# Designing an antibody against the molybdopterin synthase sulfur carrier subunit

Target, the bacterial molybdopterin synthase sulfur carrier subunit: MKIFLKYFSIYRDRFQKEEATRDYPSASSIKEIFLSHFQEGEDVEKFLKYTRFAVNAEFVPIETILNEGDELVFIPPVSGG

Starting antibody Fv, numbered sequentially along each chain: VH: QVQLQQSGAELVKPGASVKISCKASGVTFPYFYMNWVKQRPGKGLEWIGQISTYSGSTNYNGKFKGKATLTADKSSSTAYMQLSSLSSEDSAVYFCARSRHLGLGTLFAYWGQGTSVTVSS VL: DIQMTQTTSSLSASLGDRVTISCRASQDISKELNWYQQKPDGTVKLLIYYASRLYSGVPSRFSGSGSGTDYSLTISNLEQEDIATYFCQQTLDLPWTFGGGTKLEIK

Predicted structure:
Amino acid sequence: MKIFLKYFSIYRDRFQKEEATRDYPSASSIKEIFLSHFQEGEDVEKFLKYTRFAVNAEFVPIETILNEGDELVFIPPVSGG
Amino acid sequence: QVQLQQSGAELVKPGASVKISCKASGVTFPYFYMNWVKQRPGKGLEWIGQISTYSGSTNYNGKFKGKATLTADKSSSTAYMQLSSLSSEDSAVYFCARSRHLGLGTLFAYWGQGTSVTVSS
Amino acid sequence: DIQMTQTTSSLSASLGDRVTISCRASQDISKELNWYQQKPDGTVKLLIYYASRLYSGVPSRFSGSGSGTDYSLTISNLEQEDIATYFCQQTLDLPWTFGGGTKLEIK
């Protein structure tokens, strides 16, 4: 399953890319995809608490199951500046 | 420190099945993708497939569909690979590898020690 | 499938040397290229990702370069612990594929 990813603000800086295409197992949830970005030992709880997610330009819960070709956006907790 | 401990070497007869395990320890969050990789002597590495240790969702290299079956037990942080209908071409070392999936690529950041499978004629 | 080719199957070099290992993709892989080290005991470690990014904890004598279809791993100031087989891997498209490996020996 191919997913199109968009990275803004802190996520663009952290992952050093604005957009990417990544392959995941079919029926992967946003939570699995998001957590797969992080290294072991990182404090992911703060990112989980404050990040919102959009699929195909609509806000969705983190447990949402994705389909082939979906566009997933990680929406950061702070947009000031 | 993340460590991936694989089950021990297997000597099996043609036509049999084998199930090898990969236990993760030292993890700080329980959700990750585990990959399986085949290495035959004098041959390179082949990606077999991946499994989410959270949902059990899988993705296979088409070459290994019907040969490999990936499962996971999230309560024990253990991934499994079953190889069926074994033949001499299945004799190899099999690795598990935990991946990160970034905008810059898919990285196999942690590897198990490998499990040798020998199919005797 | 994207084929990854390492034309040199083995190299011999001396301690302190600079060695370059080549990897070629059958199509443009947009720098989605990793390098792995497999020690003689079978232990595998990630060295480089995205063609040139050094993974955490990897000595700075390792470096990667390349774009498009042509990539390389450079090891400067060779040490005894660098005896290993080195594999490239593309991660642009499934199935993710590896090069055939380059075995490095020290004289």

All structures and binding effects described here are computed, and none has been measured.

## Variant 1

What follows from swapping heavy-chain Thr28 to Tyr and Phe29 to Tyr, with light-chain Tyr55 to Lys and Leu94 to Phe? Thr28 hydrogen-bonds to target Glu40 and Gly41, and Phe29 rests against target Leu35, Glu40 and Val44. Tyr55 grazes target Gln39, while Leu94 contacts target Asp23.

The variant ranks far lower, and its position on the target is too uncertain to assign contacts or blame any one swap.

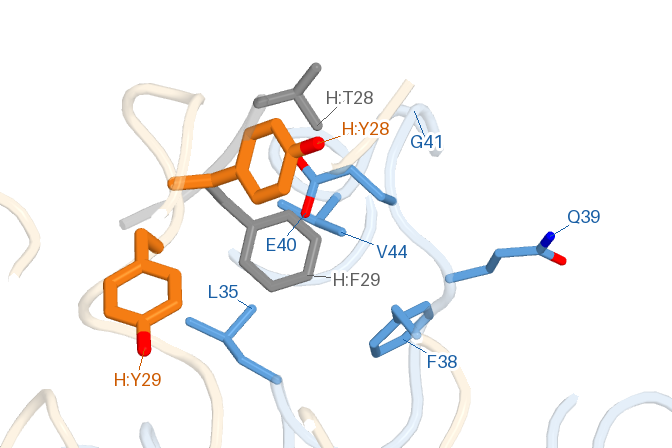
Heavy-chain Thr28 to Tyr and Phe29 to Tyr, overlaid on the baseline pose near target Leu35, Glu40 and Val44, with old side chains gray, new ones orange and target residues blue. Throughout, dashed lines are the polar contacts of just the one model drawn; the text follows the consensus of the predictions, so the two can differ.

## Variant 2

How does the starting design respond to heavy-chain Gly26 to Asp and Ser57 to Asp? Gly26 skims target Glu40, and Ser57 hydrogen-bonds to the backbone of target Ser26.

The calculation strongly disfavors the pair and finds no reliable binding arrangement. Added negative charge near target Glu40 and Glu32 may be repelled.

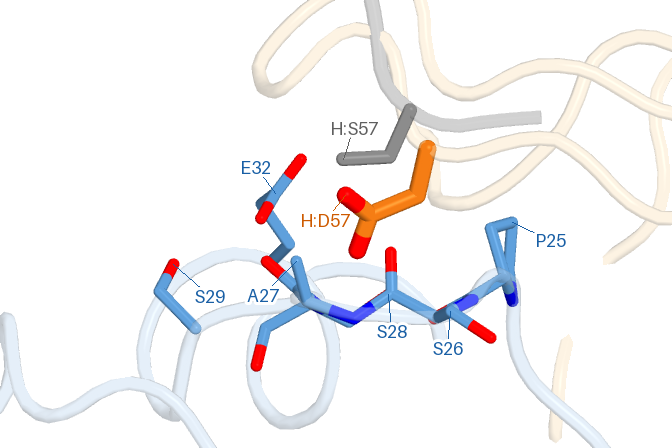
Heavy-chain Ser57 to Asp, overlaid on the baseline pose near target Ser26 and Glu32.

## Variant 3

What about heavy-chain Ser57 to Gly alone, removing the side chain that bonds to target Ser26?

Predicted affinity increases, and this becomes the baseline. Gly57 only brushes target Pro25 and Ser26, so the contacts do not explain the gain. Glycine's small size and flexibility may let the two loops fit together more comfortably.

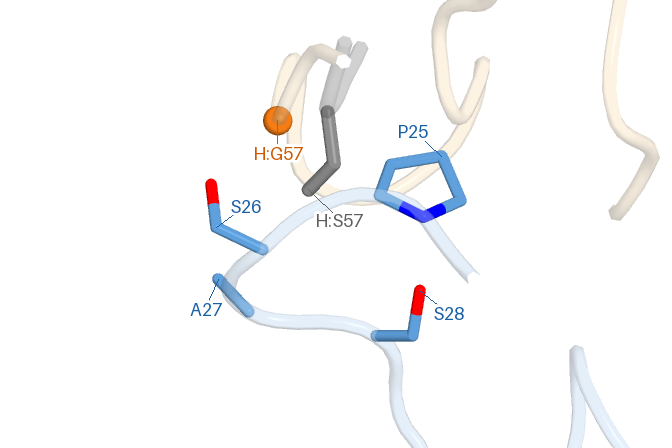
Heavy-chain Ser57 to Gly beside target Pro25 and Ser26.

## Variant 4

What is the effect of heavy-chain Asn59 to Val, His101 to Phe, Leu102 to Tyr and Gly103 to Gln? Asn59 hydrogen-bonds to the backbone of target Tyr24. In CDR-H3, His101 lies against target Tyr24 and bonds to Asp23, Ser36 and His37. Leu102 touches target His37, and the Gly103 backbone bonds to target Tyr7.

The modelled interaction gets much weaker. Val59 meets target Pro25, Phe101 shifts toward target Tyr7, Phe15 and Arg22, Tyr102 bonds to target Gln39, and Gln103 makes little contact. The lost hydrogen bonds probably outweigh the new packing.

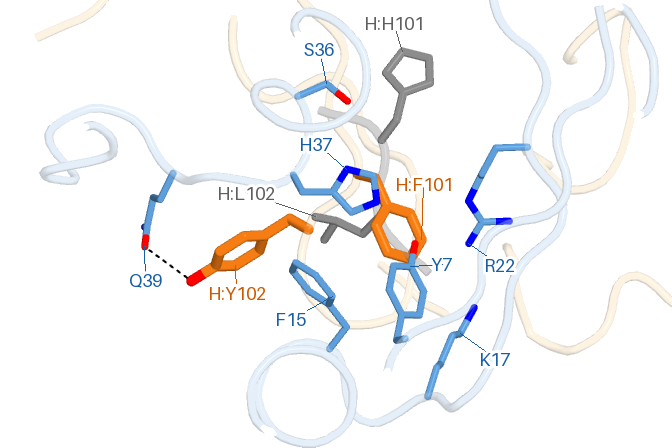
Heavy-chain His101 to Phe and Leu102 to Tyr among target Phe15, Arg22, His37 and Gln39.

## Variant 5

How do heavy-chain Val27 to Ser and light-chain Glu32 to Trp fare? Val27 leans on target Glu40, and light-chain Glu32 forms a salt bridge with target Arg22.

Together they are predicted to be very damaging. Ser27 hydrogen-bonds to target Glu40, and Trp32 lies against target Lys17 and Arg22. Losing the charge pair is a plausible cause, though neither swap is tested separately.

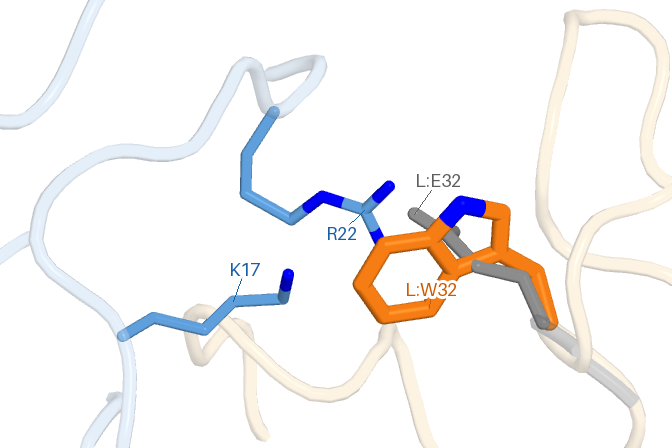
Light-chain Glu32 to Trp beside target Lys17 and Arg22.

## Variant 6

What happens with heavy-chain Tyr31 to Phe, Tyr33 to Trp, His101 to Asp and Gly103 to Pro? Tyr31 covers target Lys31, Glu32 and Leu35. Tyr33 sits among target Tyr24, Pro25, Glu32 and Ser36, and hydrogen-bonds to target Ser28. His101 and Gly103 make the bonds described in variant 4.

Predicted affinity decreases sharply. Phe31 and Trp33 keep similar packing, Asp101 pairs with target Arg22, and Pro103 meets target Tyr7, Phe15 and His37. However, CDR-H3 loses hydrogen bonds to target Asp23, His37 and Tyr7, which suggests an unfavorable reshaping of the loop.

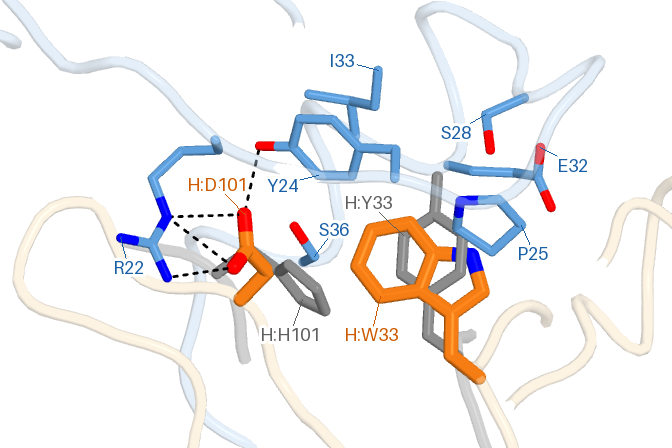
Heavy-chain Tyr33 to Trp and His101 to Asp near target Arg22, Tyr24 and Ser36.

## Variant 7

What does heavy-chain His101 to Phe do by itself, at the residue bonded to target Asp23, Ser36 and His37?

This single swap ranks far lower. Phe101 keeps the backbone bond to target Ser36 and contacts target Ala20, Arg22 and His37, but loses the bonds to Asp23 and His37. Farther away, heavy-chain Thr28 releases target Glu40. Histidine probably suits this site because its compact ring can both pack and hydrogen-bond, a combination that neither Phe nor Asp reproduces.

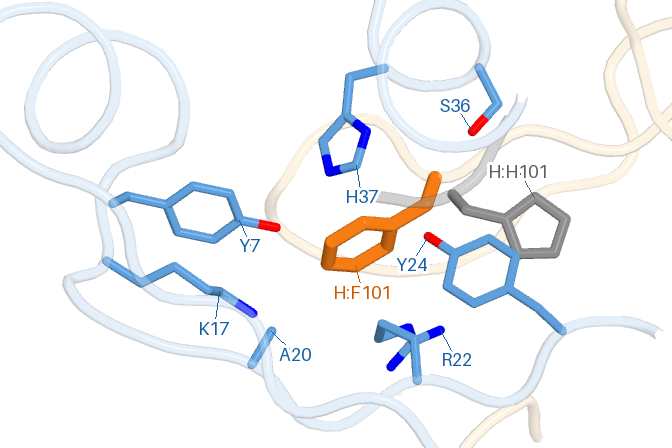
Heavy-chain His101 to Phe among target Arg22, Tyr24, Ser36 and His37.

## Variant 8

What comes of heavy-chain Gly103 to Glu and Tyr110 to Lys? Gly103 bonds through its backbone to target Tyr7, and Tyr110 rests on target Glu40.

The pair is heavily disfavored by the calculation. Glu103 contacts target Tyr7, Phe15 and Lys17, with its backbone now bonding to Lys17. Lys110 finds no lasting partner, and heavy-chain Thr28 again releases target Glu40. Position 103 may have little room for a side chain, but losing the Tyr110 ring could also matter.

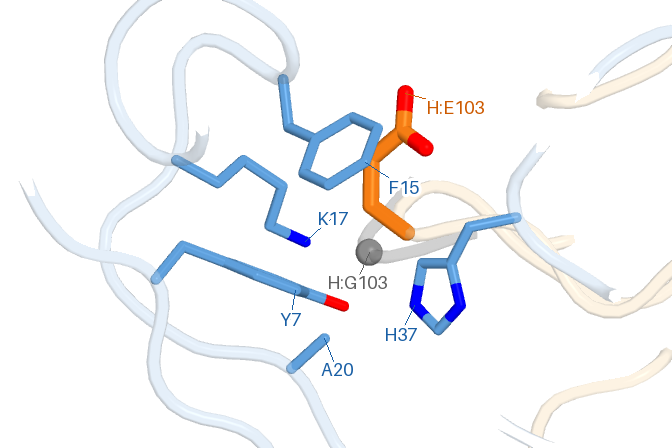
Heavy-chain Gly103 to Glu near target Tyr7, Phe15 and Lys17.

## Variant 9

How do heavy-chain Leu102 to Thr and Thr106 to Val compare with the baseline? Leu102 touches target His37, while Thr106 only just reaches target Arg22.

The modelled interaction gets stronger, and both swaps join Gly57 in the baseline. Thr102 keeps the His37 contact and adds a backbone bond to target Arg22, while Val106 stays peripheral. Heavy-chain His101 and Gly103 also gain backbone bonds, so the pair may seat CDR-H3 better.

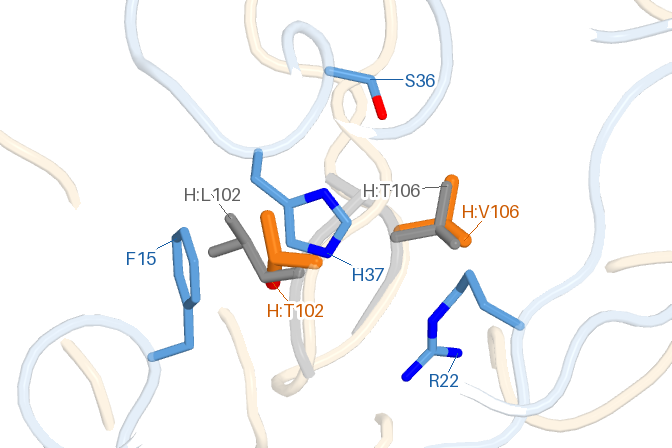
Heavy-chain Leu102 to Thr and Thr106 to Val near target Arg22 and His37.

## Variant 10

What does heavy-chain Tyr33 to Phe change, by removing the hydroxyl that bonds to target Ser28?

The swap is predicted to be tolerated, with no real gain, and is not kept. Phe33 still sits among target Tyr24, Pro25, Glu32 and Ser36. The hydroxyl appears dispensable while the ring's packing remains.

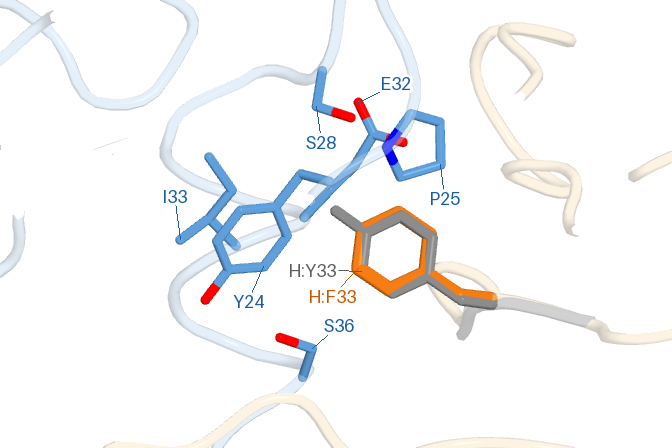
Heavy-chain Tyr33 to Phe among target Tyr24, Pro25, Ser28 and Glu32.

## Variant 11

What results from heavy-chain Ser52 to Ile and Arg98 to Pro, with light-chain Tyr50 to Leu and Arg53 to Ser? Ser52 hydrogen-bonds to target Glu32, and Arg98 forms a salt bridge with target Glu40. Tyr50 grazes target Lys17, and Arg53 bonds to target Gln16.

Predicted affinity decreases steeply. Ile52 fits against target Pro25, Ser28 and Glu32 without a hydrogen bond, and the other new residues make no persistent contact. Stripping polar partners from both target glutamates is probably costly, and proline may distort the base of CDR-H3.

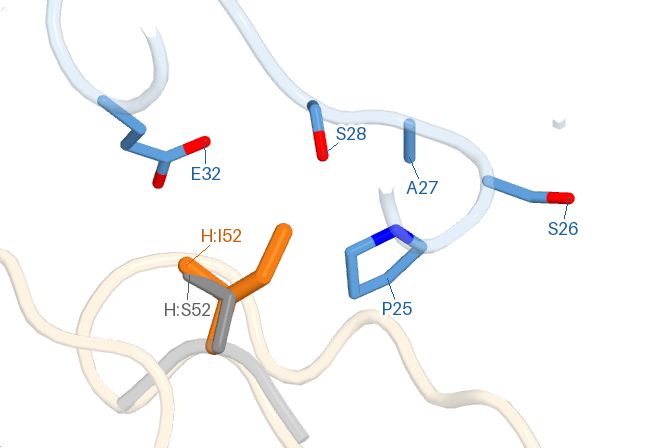
Heavy-chain Ser52 to Ile beside target Pro25, Ser28 and Glu32.

## Variant 12

Where do heavy-chain Phe29 to Tyr, Tyr33 to Phe, Thr53 to Val and Ala109 to Glu leave the design? Phe29 now only skims target Leu35 and Glu40, and Tyr33 retains its packing and its bond to target Ser28. Thr53 and Ala109 have no regular target contact.

The set is predicted to be advantageous, and all four enter the baseline. Tyr29 hydrogen-bonds to target Glu45, Phe33 packs as before, Val53 stays clear and Glu109 brushes target Gln39. Heavy-chain Thr28 regains a bond to target Glu40. Phe33 alone was neutral, so the gain presumably involves the other swaps.

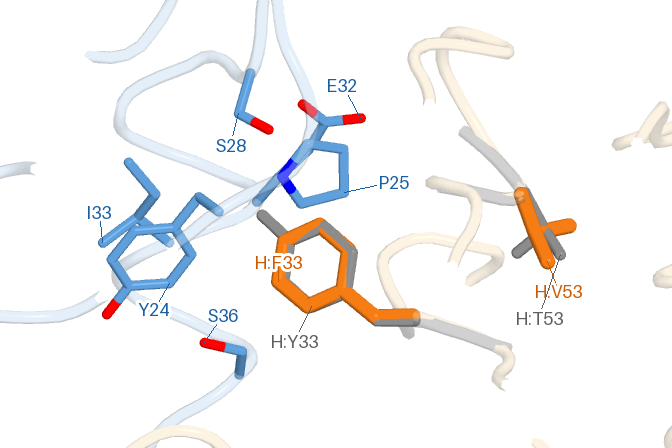
Heavy-chain Tyr33 to Phe and Thr53 to Val, with target Tyr24, Pro25 and Glu32.

## Variant 13

What happens when heavy-chain Tyr29 to Ser removes the side chain bonded to target Glu45?

The variant ranks about level with the baseline, which stays. Ser29 makes no stable contact, so the Glu45 bond seems unnecessary and is unlikely to explain the previous gain by itself.

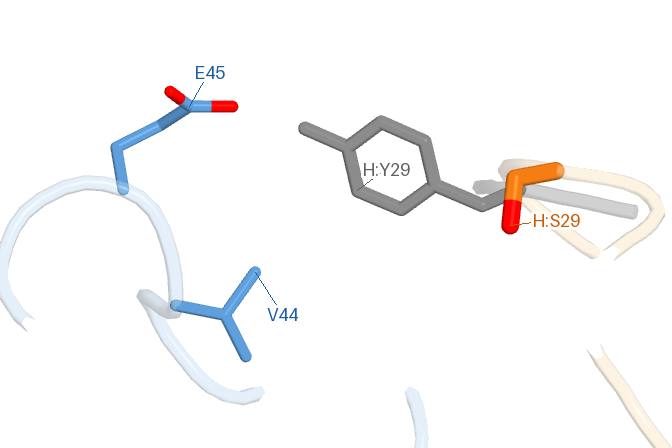
Heavy-chain Tyr29 to Ser near target Val44 and Glu45.

## Variant 14

How do heavy-chain Arg98 to Lys and Leu104 to Tyr perform? Arg98 pairs with target Glu40, and Leu104 lies against target Lys17.

Predicted affinity is essentially unchanged, and neither swap is kept. Lys98 preserves the salt bridge, while Tyr104 contacts target Phe15 and bonds to the backbone of target Arg14. Either positive side chain appears able to serve at position 98.

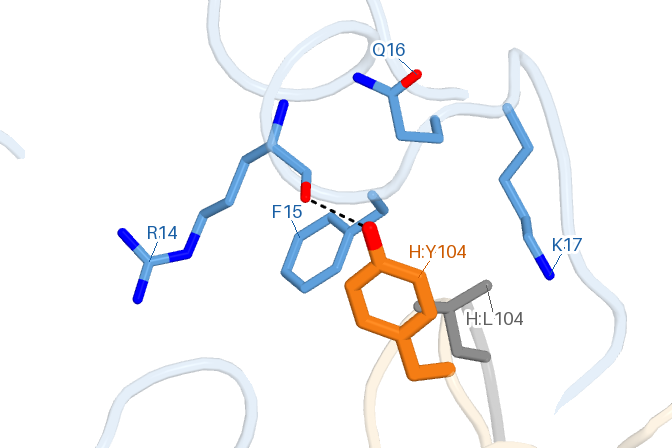
Heavy-chain Leu104 to Tyr near target Arg14, Phe15 and Lys17.

## Variant 15

What is the effect of heavy-chain Arg100 to Tyr and Tyr110 to Asn? Arg100 runs along target His37, Phe38 and Gln39, and Tyr110 lightly touches target Gln39 and Glu40.

The modelled interaction gets weaker. Tyr100 contacts target Ser36, Phe38 and Gln39 and bonds to the Glu40 backbone, while Asn110 loses touch. Removing a positive charge near target Glu40 may hurt, as may losing the Tyr110 ring, a change shared with variant 8.

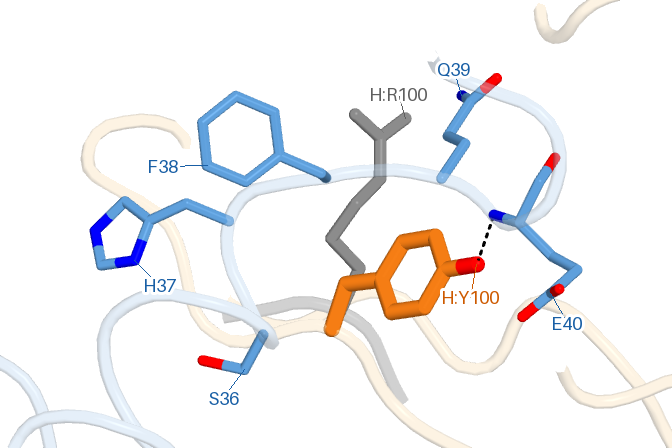
Heavy-chain Arg100 to Tyr along target His37, Phe38, Gln39 and Glu40.

## Variant 16

What does light-chain Leu92 to Pro do at a residue that scarcely reaches target Asp23?

The calculation neither favors nor disfavors it, so the baseline stands. Pro92 is equally peripheral. Neighboring light-chain Asp93 loses its salt bridge to target Lys2 but also escapes the like charge of target Asp23, and these effects may cancel.

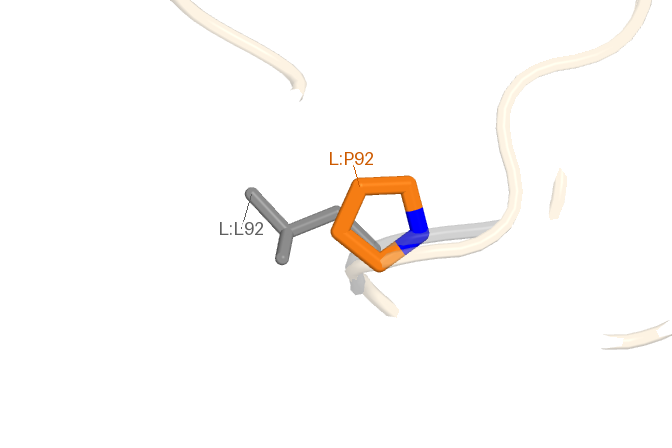
Light-chain Leu92 to Pro, with no target residue close enough to draw.

## Variant 17

How does heavy-chain Tyr31 to Phe fare alone, where the ring covers target Lys31, Glu32 and Leu35?

It is predicted to be tolerated but brings no benefit, and is not adopted. Phe31 keeps target Lys31 and Leu35 while losing Glu32. The hydroxyl seems to add little, so this swap is an unlikely cause of the drop in variant 6.

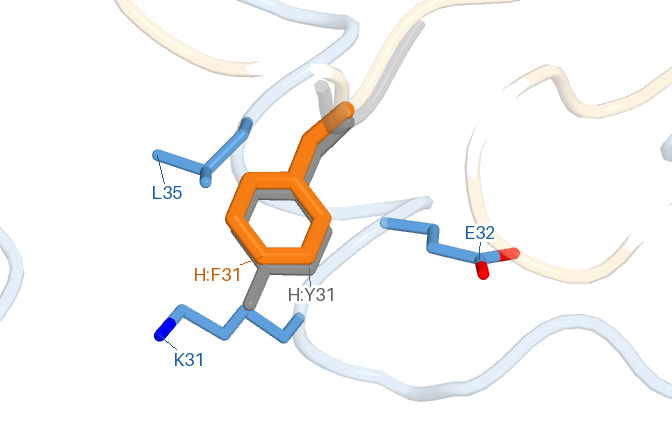
Heavy-chain Tyr31 to Phe beside target Lys31, Glu32 and Leu35.

## The final design and what the target wants

Variant 12 is the best overall and ranks far higher than the start, with a confidently predicted interface. Its swaps, all heavy-chain, are Phe29 to Tyr, Tyr33 to Phe, Thr53 to Val, Ser57 to Gly, Leu102 to Thr, Thr106 to Val and Ala109 to Glu.

Final sequence: VH: QVQLQQSGAELVKPGASVKISCKASGVTYPYFFMNWVKQRPGKGLEWIGQISVYSGGTNYNGKFKGKATLTADKSSSTAYMQLSSLSSEDSAVYFCARSRHTGLGVLFEYWGQGTSVTVSS VL: DIQMTQTTSSLSASLGDRVTISCRASQDISKELNWYQQKPDGTVKLLIYYASRLYSGVPSRFSGSGSGTDYSLTISNLEQEDIATYFCQQTLDLPWTFGGGTKLEIK

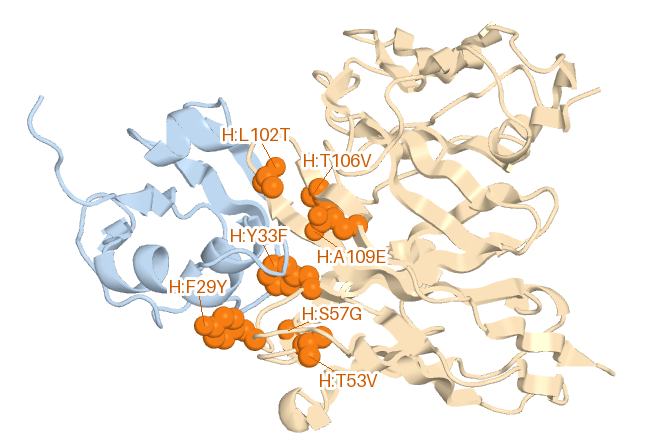
The whole final complex, with the target pale blue, the binder pale orange and side chains that differ from the start as orange spheres.

The predictions favor a CDR-H3 that hydrogen-bonds closely to target Arg22, Asp23, Ser36 and His37. Heavy-chain His101 is the clearest requirement, flanked by Arg100, a modest Thr102 and Gly103. Glycine is also favored at heavy-chain 57, beside target Pro25 and Ser26. Heavy-chain 31 and 33 accept either Tyr or Phe, while position 29 can do without its ring.

The favored designs also supply partners for the target's charges, although this evidence comes from combined swaps. Target Glu40 meets heavy-chain Thr28 and Arg or Lys at 98, target Glu32 meets heavy-chain Ser52, and target Arg22 meets light-chain Glu32.

The calculations argue against trading these polar contacts for hydrophobic bulk. They also disfavor combinations that enlarge heavy-chain Gly103, remove Tyr110 or put Asp at heavy-chain 26 and 57. An added contact is no guarantee of higher predicted affinity, especially when it displaces the hydrogen bonds around heavy-chain His101.